# Antibody Fv design against acyl carrier protein

The starting design was an antibody Fv set against a largely acidic patch of helix and loop on the acyl carrier protein of Proteiniclasticum sediminis. All structures and changes in binding described here were computed, and none was checked by experiment.

Target: MIFEKVQEVLAKELSMDKGEILLESSFEDLGIDSLDLVELVMQLEEEFDITIDEAEGLKTIKEVVDYIAAKVG

Starting design: VH: EVQLVESGAEVKKPGASVKVSCKASGYTFTSNWIHWVRQAPGQRLEWMGWINPNTGITKYSQKFQDRVTITRDTSASTAYMELSSLRSEDTAIYYCARLDKGLDSSGNPLDYYPLEYWGQGTLVTVSS VL: QSALTQPASVSGSPGQSITISCTGTSSNIGSKRGASWFQQHPGKAPKLMLYDVSIRPSGVSSRFSGSKSGNTASLTISGLQAEDEADYYCSSILRFVMYVFGGGTKLTVL

Modelled complex:
């Protein structure tokens, strides 16, 4: 559920098939640099109605999904 | 030494497709992305897209996304760019270029890597 | 995709210094994404001269230097030589490692 939502947001932003975005995918593999990540975090904050304070250390989709899961509890 | 060797010049008719190859050597092919850039006669360089050869993930320029397909064959250390529905304005030299790992002045990895190594270019001529 | 703005041409005499400008936006040149510069002689592939504004790849002469101020990057060539006569392109990165190039500047050495 959280993962599927993250996939949908990223697939739209990257203009790619969501099936190519895996839990183990790194942001580097997807062409997401540090400035891109800030913008994507803002979209995820809006999608999940949360505040993401510690995005800088997140390197993979799984880490993002786990972080959001902890926030939405 | 790092080398990118492209396929030979091509002459095509409008409406056809062309597939240009870019064979990499001197490094681990899957470790660095390949970008495709073209240059029409007397015109600027124009970015077309990239491929991450480890994953096969691609990103295309909005201008070309409906007509370009970038692929790779990791066993052959080769990237490919295919452009379909060719028009006379597609006459250009098509380059592949490797995205390098850049370092800042302190030796730390940069987020933004340079295009240091380029193929020799492939002239594609589209004429009736 | 947005283009970066360069002068169409610039000229100088041997031994002089010249500067080529490249103006973009706050989202590319004006950001940490920086700028790169390429030299292209007729019939040749582009050669990377500078990246991340001012870093020279191995083998590039220290006569080539780079800087930026706001949304404008600059390439400076000191001690101008005949072989420096070429086209020069700036580039920057957009979102998702997409590239944009300037229109190019023809350098003439008189």
């Amino acid at each position: 559920m959280i993962f599927e939502k993250v996939q949908e947001v990223l697939a739209k932003e990257l203009s790619m098939d969501k099936g190519e975005i895996l839990l183990e995918s790194s942001f580097e593999d997807l062409g997401i640099d540090s400035l891109d990540l800030v913008e994507l975090v803002m979209q995820l904050e809006e999608e999940f109605d949360i505040t993401i304070d510690e995005a800088e250390g997140l390197k993979t989709i799984k880490e993002v999904v786990d972080y959001i899961a902890a926030k939405v509890g | 030494e790092v080398q990118l060797v492209e396929s030979g010049a091509e002459v095509k008719k409008p409406g056809a497709s062309v597939k240009v190859s870019c064979k990499a050597s001197g490094y681990t092919f899957t470790s660095n992305w390949i970008h495709w850039v073209r240059q029409a006669p007397g015109q600027r360089l124009e970015w077309m897209g990239w491929i991450n050869p480890n994953t096969g993930i691609t990103k295309y320029s909005q201008k070309f996304q409906d007509r370009v397909t970038i692929t790779r064959d990791t066993s052959a250390s080769t990237a490919y760019m295919e452009l379909s529905s060719l028009r006379s304005e597609d006459t250009a030299i098509y380059y592949c270029a490797r995205l390098d790992k850049g370092l800042d002045s302190s030796g730390n990895p940069l987020d933004y890597y340079p295009l240091e190594y380029w193929g020799q270019g492939t002239l594609v001529t589209v004429s009736s | 995709q947005s283009a970066l703005t360069q002068p169409a041409s610039v000229s100088g005499s041997p031994g002089q210094s010249i500067t080529i400008s490249c103006t973009g936006t706050s989202s590319n040149i004006g950001s940490k994404r920086g700028a790169s510069w390429f030299q292209q002689h007729p019939g040749k592939a582009p050669k990377l001269m500078l990246y991340d504004v001012s870093i020279r790849p191995s083998g590039v002469s220290s006569r080539f230097s780079g800087s930026k101020s706001g949304n404008t990057a600059s390439l400076t060539i000191s001690g101008l030589q005949a072989e420096d006569e070429a086209d020069y392109y700036c580039s920057s990165i957009l979102r998702f490692v997409m590239y944009v190039f300037g229109g190019g500047t023809k350098l003439t050495v008189l």

Residues are numbered sequentially along each chain, not by an antibody scheme. The heavy chain covered the target's Asp29, Leu30 and Gly31 with Trp33, Trp50, Asn52 and Thr55, and reached target Leu14, Asp33 and Ser34 with Lys59, Tyr112 and Asp111, respectively. On the light chain, Arg33 and Arg95 formed salt bridges to target carboxylates, Phe96 lay against a partly hydrophobic patch around target Leu14 and Ile32, and Val97 rested on target Gly31. This design served as the first lead.

Trial 1. With light phenylalanine 96 swapped to lysine, the binder was predicted to underperform the current lead by a wide margin. The phenylalanine had nestled against target Glu13, Leu14, Ile32 and Asp36, with a backbone hydrogen bond to Asp36. The lysine variant could not be placed reliably. Even among acids, a flexible, charged side chain probably could not replace a ring beside leucine and isoleucine.

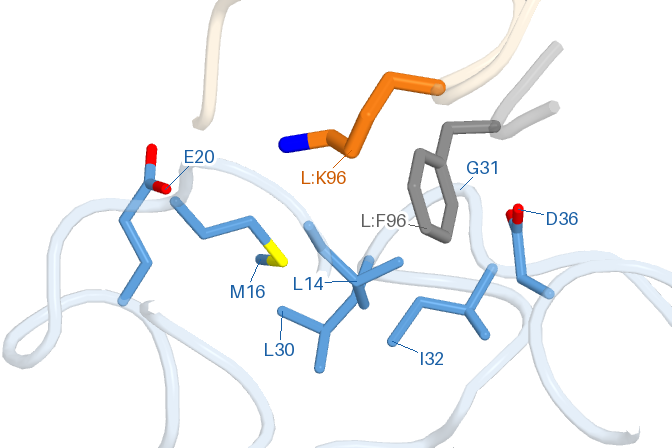
Light phenylalanine 96 (old side chain, gray) to lysine (new, orange), with target residues including Leu14, Ile32 and Asp36 in blue. Dashes in these pictures mark polar contacts in a single prediction; the text follows the consensus of the predictions, so the two can differ.

Trial 2. For heavy threonine 55 to serine, the modelled interface bound worse. Threonine had leaned on target Asp29, whereas serine made no lasting contact. Serine keeps the hydroxyl but lacks the methyl group, so that small piece of packing was probably what mattered.

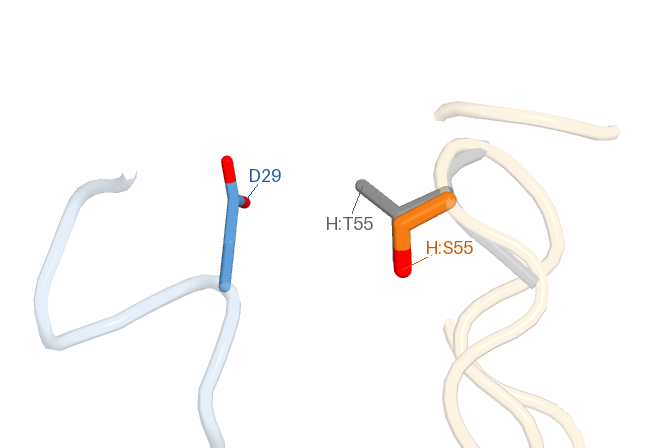
Heavy threonine 55 to serine, with target Asp29.

Trial 3. Four heavy swaps, tryptophan 33 to aspartate, aspartate 100 to glutamate, glycine 102 to threonine and tyrosine 113 to isoleucine, cost the interaction much of its predicted strength. No dependable placement emerged. Of the old residues, only the tryptophan had made substantial contact, covering target Asp29 and Gly31. An acid facing Asp29 was a plausible cause, though the swaps were not separated.

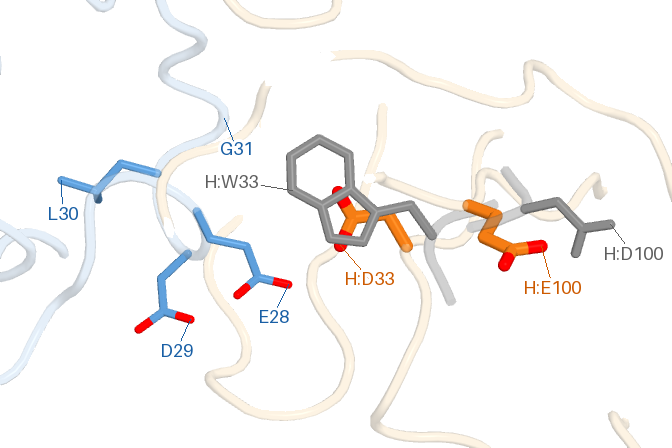
Heavy tryptophan 33 to aspartate and aspartate 100 to glutamate, with target Glu28, Asp29, Leu30 and Gly31.

Trial 4. Swapping heavy tryptophan 33 to histidine, isoleucine 57 to alanine, lysine 59 to leucine and aspartate 111 to tyrosine gave a binder computed to underperform the current lead. It also sat differently. Heavy His33 now met target Leu35 and hydrogen bonded to Glu39, while heavy Tyr111 lay against target Leu37, Ala55 and Glu56. These contacts apparently did not repay the loss of the original ones, including the hydrogen bonds from heavy Lys59 and Asp111.

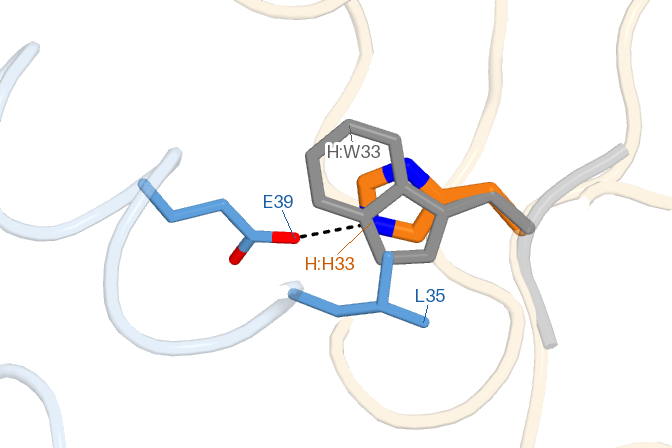
Heavy tryptophan 33 to histidine, with target Leu35 and Glu39 and the old binder laid onto the new pose.

Trial 5. For heavy isoleucine 57 to glutamate, the interface was predicted to bind far worse. Isoleucine had only grazed target Met16, Asp29 and Leu30, yet the variant found no convincing position. A carboxylate beside hydrophobic side chains and an aspartate was likely unwelcome, even at the rim.

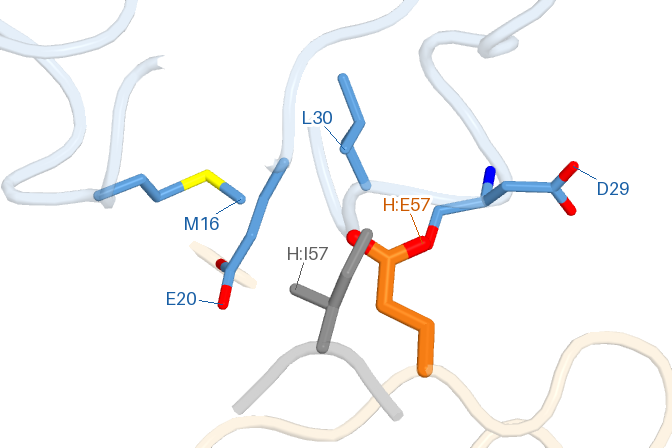
Heavy isoleucine 57 to glutamate, with target Met16, Glu20, Asp29 and Leu30.

Trial 6. With light isoleucine 93 swapped to alanine, the interaction gained predicted strength, and the variant became the current lead. Neither residue held a contact with the target, and light Phe96 actually lost its contact with target Ile32. The contacts did not explain the gain, though a smaller side chain may have let the CDR-L3 loop settle differently.

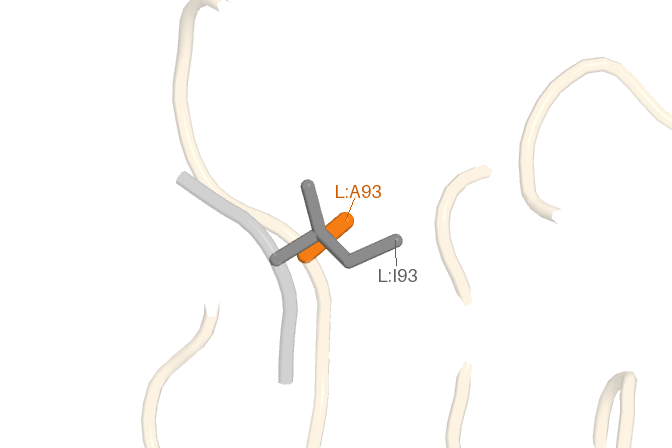
Light isoleucine 93 to alanine, with no target residue near enough to draw.

Trial 7. A variant with heavy tryptophan 50 to threonine, lysine 59 to tyrosine and tyrosine 112 to valine, plus light phenylalanine 96 to tyrosine, was predicted to fall far below the current lead. Its placement was uncertain. The swaps removed a ring from target Gly31, replaced the lysine bonded to the backbone of target Leu14, and added a hydroxyl to the ring beside that leucine. Any of these could have contributed.

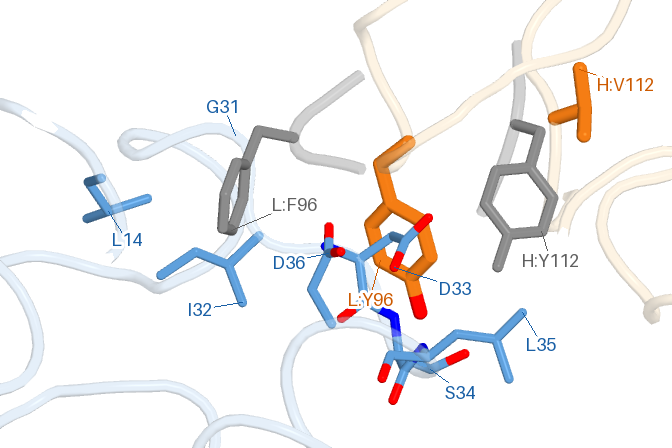
Light phenylalanine 96 to tyrosine and heavy tyrosine 112 to valine, laid onto the earlier pose, with target Leu14, Ile32, Asp33 and Asp36.

Trial 8. For light leucine 94 to tryptophan and phenylalanine 96 to asparagine, the computed interface bound much worse. No clear binding mode was found. The leucine had not engaged the target, but the phenylalanine had covered target Glu13, Leu14 and Asp36. A small polar amide would cover that patch poorly, although the bulky tryptophan might also have disturbed the loop.

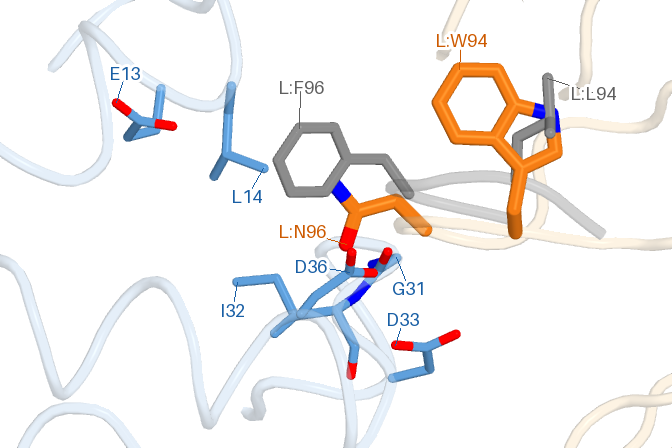
Light phenylalanine 96 to asparagine and leucine 94 to tryptophan, laid onto the earlier pose, with target Glu13, Leu14, Ile32 and Asp36.

Trial 9. With heavy tyrosine 112 swapped to asparagine, the interaction kept about the predicted strength of the current lead, which stayed in place. The tyrosine had no stable contact in that lead, and asparagine made none. Heavy Asp111 gained contact with target Asp33 and a hydrogen bond to the Ser34 backbone, while light Lys32 lost its bond to target Ser34. These shifts may have offset each other.

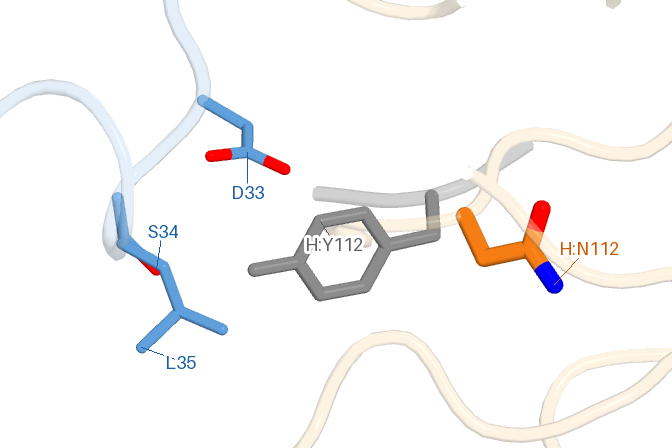
Heavy tyrosine 112 to asparagine, with target Asp33, Ser34 and Leu35.

Trial 10. After heavy asparagine 52 was swapped to histidine and light arginine 33 to tyrosine, the binder was expected to underperform the current lead badly. It could not be positioned with confidence. In that lead the asparagine only brushed target Asp29, while the arginine formed salt bridges with target Asp33 and Asp36 and lay along Leu35. Losing its positive charge seemed the likelier cause.

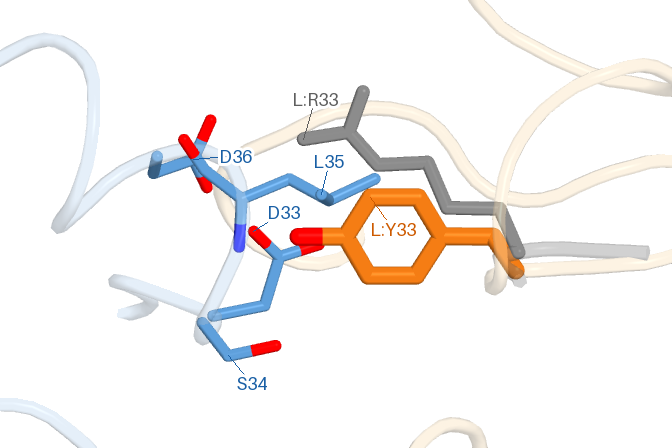
Light arginine 33 to tyrosine, laid onto the earlier pose, with target Asp33, Ser34, Leu35 and Asp36.

Trial 11. For heavy tyrosine 113 to histidine, the modelled interface bound much as before, and the swap was not kept. Both rings just skimmed target Glu28, so there was probably little to gain or lose between them.

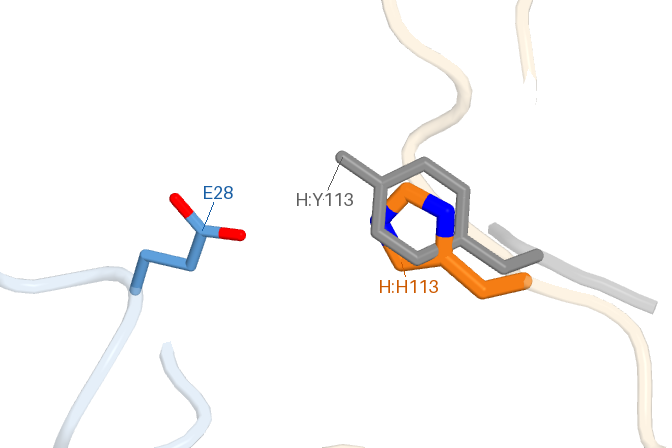
Heavy tyrosine 113 to histidine, with target Glu28.

Trial 12. With heavy tyrosine 112 to arginine and light asparagine 28 to aspartate, the interaction lost predicted strength against the current lead. Neither old residue had engaged the target. The arginine only grazed target Leu35 and found no acidic partner, and the aspartate stayed clear. Light Lys32 lost its bond to target Ser34, as in trial 9, but here nothing replaced it, which may account for the decline.

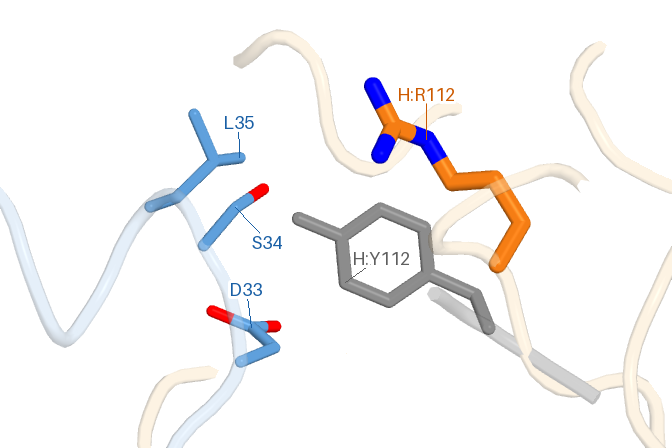
Heavy tyrosine 112 to arginine, with target Asp33, Ser34 and Leu35.

Trial 13. Swapping light leucine 94 to glutamate and phenylalanine 96 to lysine left the binder far behind the current lead in the prediction. Again no reliable placement appeared. The leucine had made no lasting contact, and the ring against target Leu14 was gone. The lysine alone had caused a similar drop in trial 1, and a nearby glutamate did not rescue it.

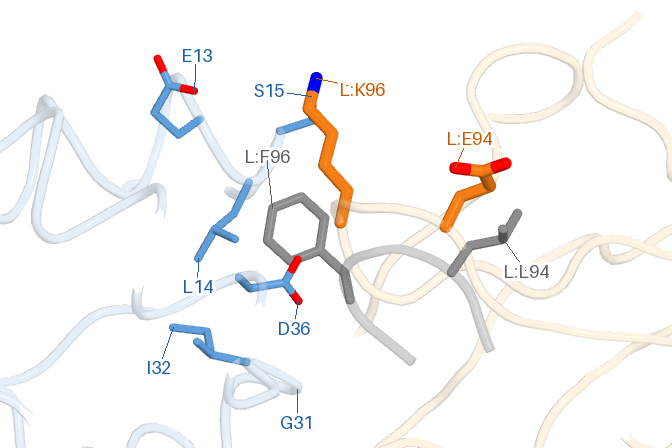
Light phenylalanine 96 to lysine and leucine 94 to glutamate, with target Glu13, Leu14, Ile32 and Asp36.

Trial 14. For heavy asparagine 52 to glutamate, aspartate 111 to glycine and tyrosine 112 to valine, with light valine 97 to serine, the interface was computed to bind far worse. The variant had no well-defined position. It put an acid where asparagine had approached target Asp29, removed the side chain bonded to target Ser34, and shrank the one resting on target Gly31. No single swap could be blamed.

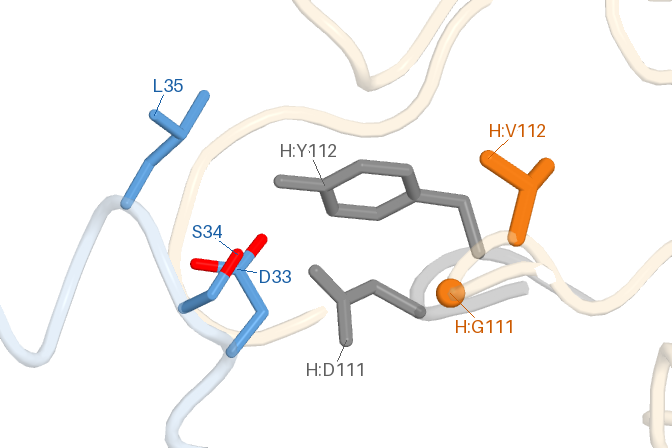
Heavy aspartate 111 to glycine and tyrosine 112 to valine, laid onto the earlier pose, with target Asp33, Ser34 and Leu35.

Trial 15. With heavy tryptophan 33 to phenylalanine and light valine 97 to glutamine, the interaction gained predicted strength, and both swaps joined the current lead. Phenylalanine still covered target Asp29 and Gly31, glutamine still rested on Gly31, and light Phe96 regained its contact with target Ile32. The pair may have allowed a snugger fit, but neither swap was tested alone.

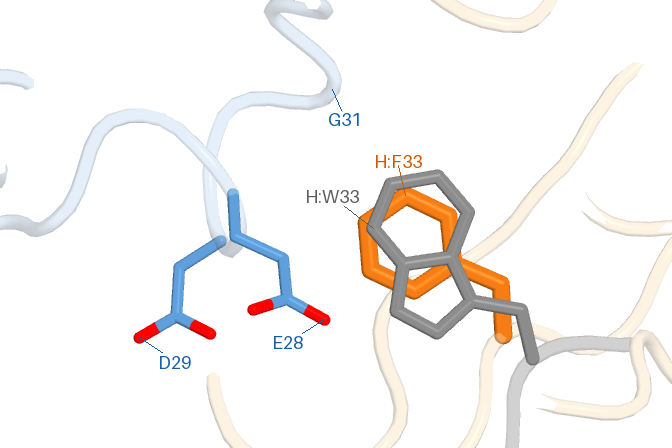
Heavy tryptophan 33 to phenylalanine, with target Glu28, Asp29 and Gly31.

Trial 16. Swapping heavy phenylalanine 33 to aspartate, tryptophan 50 to phenylalanine, asparagine 52 to glycine and lysine 59 to arginine gave a binder predicted to trail the current lead by far. Heavy Asp33 sat close to the like-charged target Asp29, and heavy Phe50 kept target Gly31 but lost Leu30. Glycine gave up the asparagine's bond to the target Asp29 backbone, and arginine bonded to the backbone of target Leu30 instead of Leu14. New contacts from heavy Ile57 and Lys101 apparently could not outweigh the repulsion and losses.

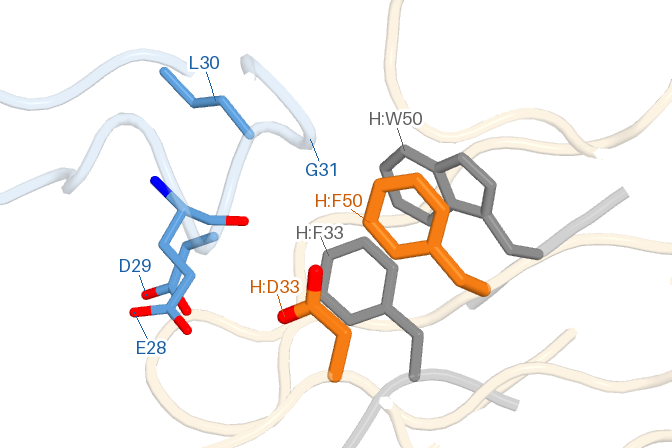
Heavy phenylalanine 33 to aspartate and tryptophan 50 to phenylalanine, with target Glu28, Asp29, Leu30 and Gly31.

Trial 17. For light serine 31 to asparagine and arginine 33 to asparagine, the modelled interface bound far worse. Neither asparagine engaged the target, so the salt bridges to target Asp33 and Asp36 vanished. Heavy Asp111 also let go of target Ser34, and light Lys32 of target Leu35. Since the serine had scarcely reached Leu35, this result, like trial 10, pointed toward the arginine.

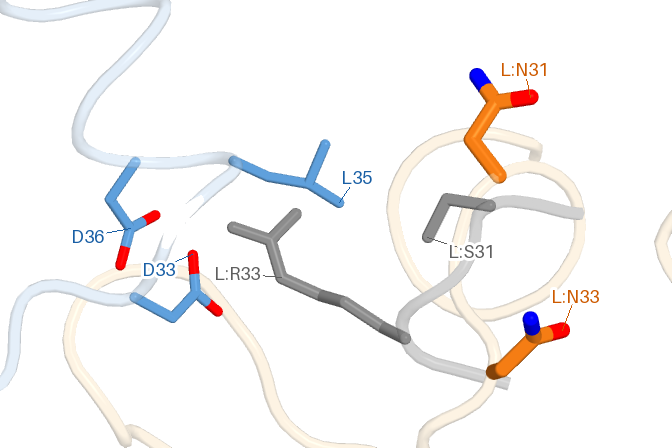
Light arginine 33 and serine 31 each to asparagine, with target Asp33, Leu35 and Asp36.

Trial 18. With heavy leucine 110 to methionine and proline 114 to isoleucine, plus light asparagine 28 to aspartate and proline 57 to arginine, the interaction gained predicted strength, and the variant became the current lead. None of these positions held a target contact before or after, so the contacts offered no explanation. Replacing prolines can alter loop shape, and an indirect effect of that kind was possible.

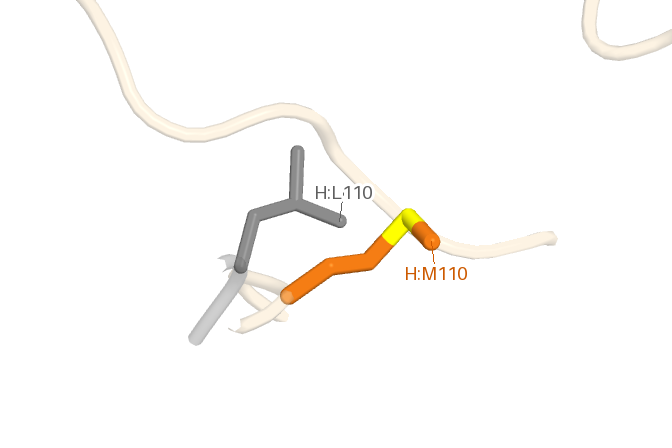
Heavy leucine 110 to methionine, with no target residue near enough to draw.

The trial 18 design was the best overall, with a confidently modelled interface and far better predicted binding than the start. It carried heavy Phe33, Met110 and Ile114, and light Asp28, Arg57, Ala93 and Gln97.

Final design: VH: EVQLVESGAEVKKPGASVKVSCKASGYTFTSNFIHWVRQAPGQRLEWMGWINPNTGITKYSQKFQDRVTITRDTSASTAYMELSSLRSEDTAIYYCARLDKGLDSSGNPMDYYILEYWGQGTLVTVSS VL: QSALTQPASVSGSPGQSITISCTGTSSDIGSKRGASWFQQHPGKAPKLMLYDVSIRRSGVSSRFSGSKSGNTASLTISGLQAEDEADYYCSSALRFQMYVFGGGTKLTVL

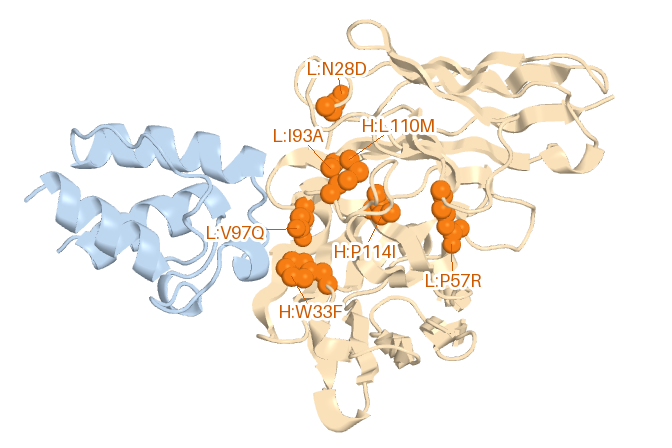
The final complex, with the target in pale blue, the binder in pale orange and the side chains changed from the start as orange spheres.

On the light chain, the predictions favored phenylalanine at 96 against target Leu14 and Ile32, and arginine at 33 facing target Asp33 and Asp36. Light Arg95 paired with target Glu13 and Glu39 in both the starting and final designs, but was never varied. On the heavy chain, they favored a large aromatic ring at 33 over target Asp29 and Gly31, and threonine over serine at 55. The final model also retained heavy Trp50 on target Leu30 and Gly31, and hydrogen bonds from heavy Asn52, Lys59, Asp111 and Tyr113 to target Asp29, Leu14, Ser34 and Glu28. Evidence for these came mostly from combined swaps, and histidine had served equally well at 113 in an earlier lead.

The predictions argued against acids near target Asp29, neutral replacements for light Arg33, and charged or small polar residues at light 96. Added positive charge was not enough by itself, despite the acidic surface. They favored keeping the central rings and salt bridges while exploring modest swaps at the contacts and changes in the loops behind them.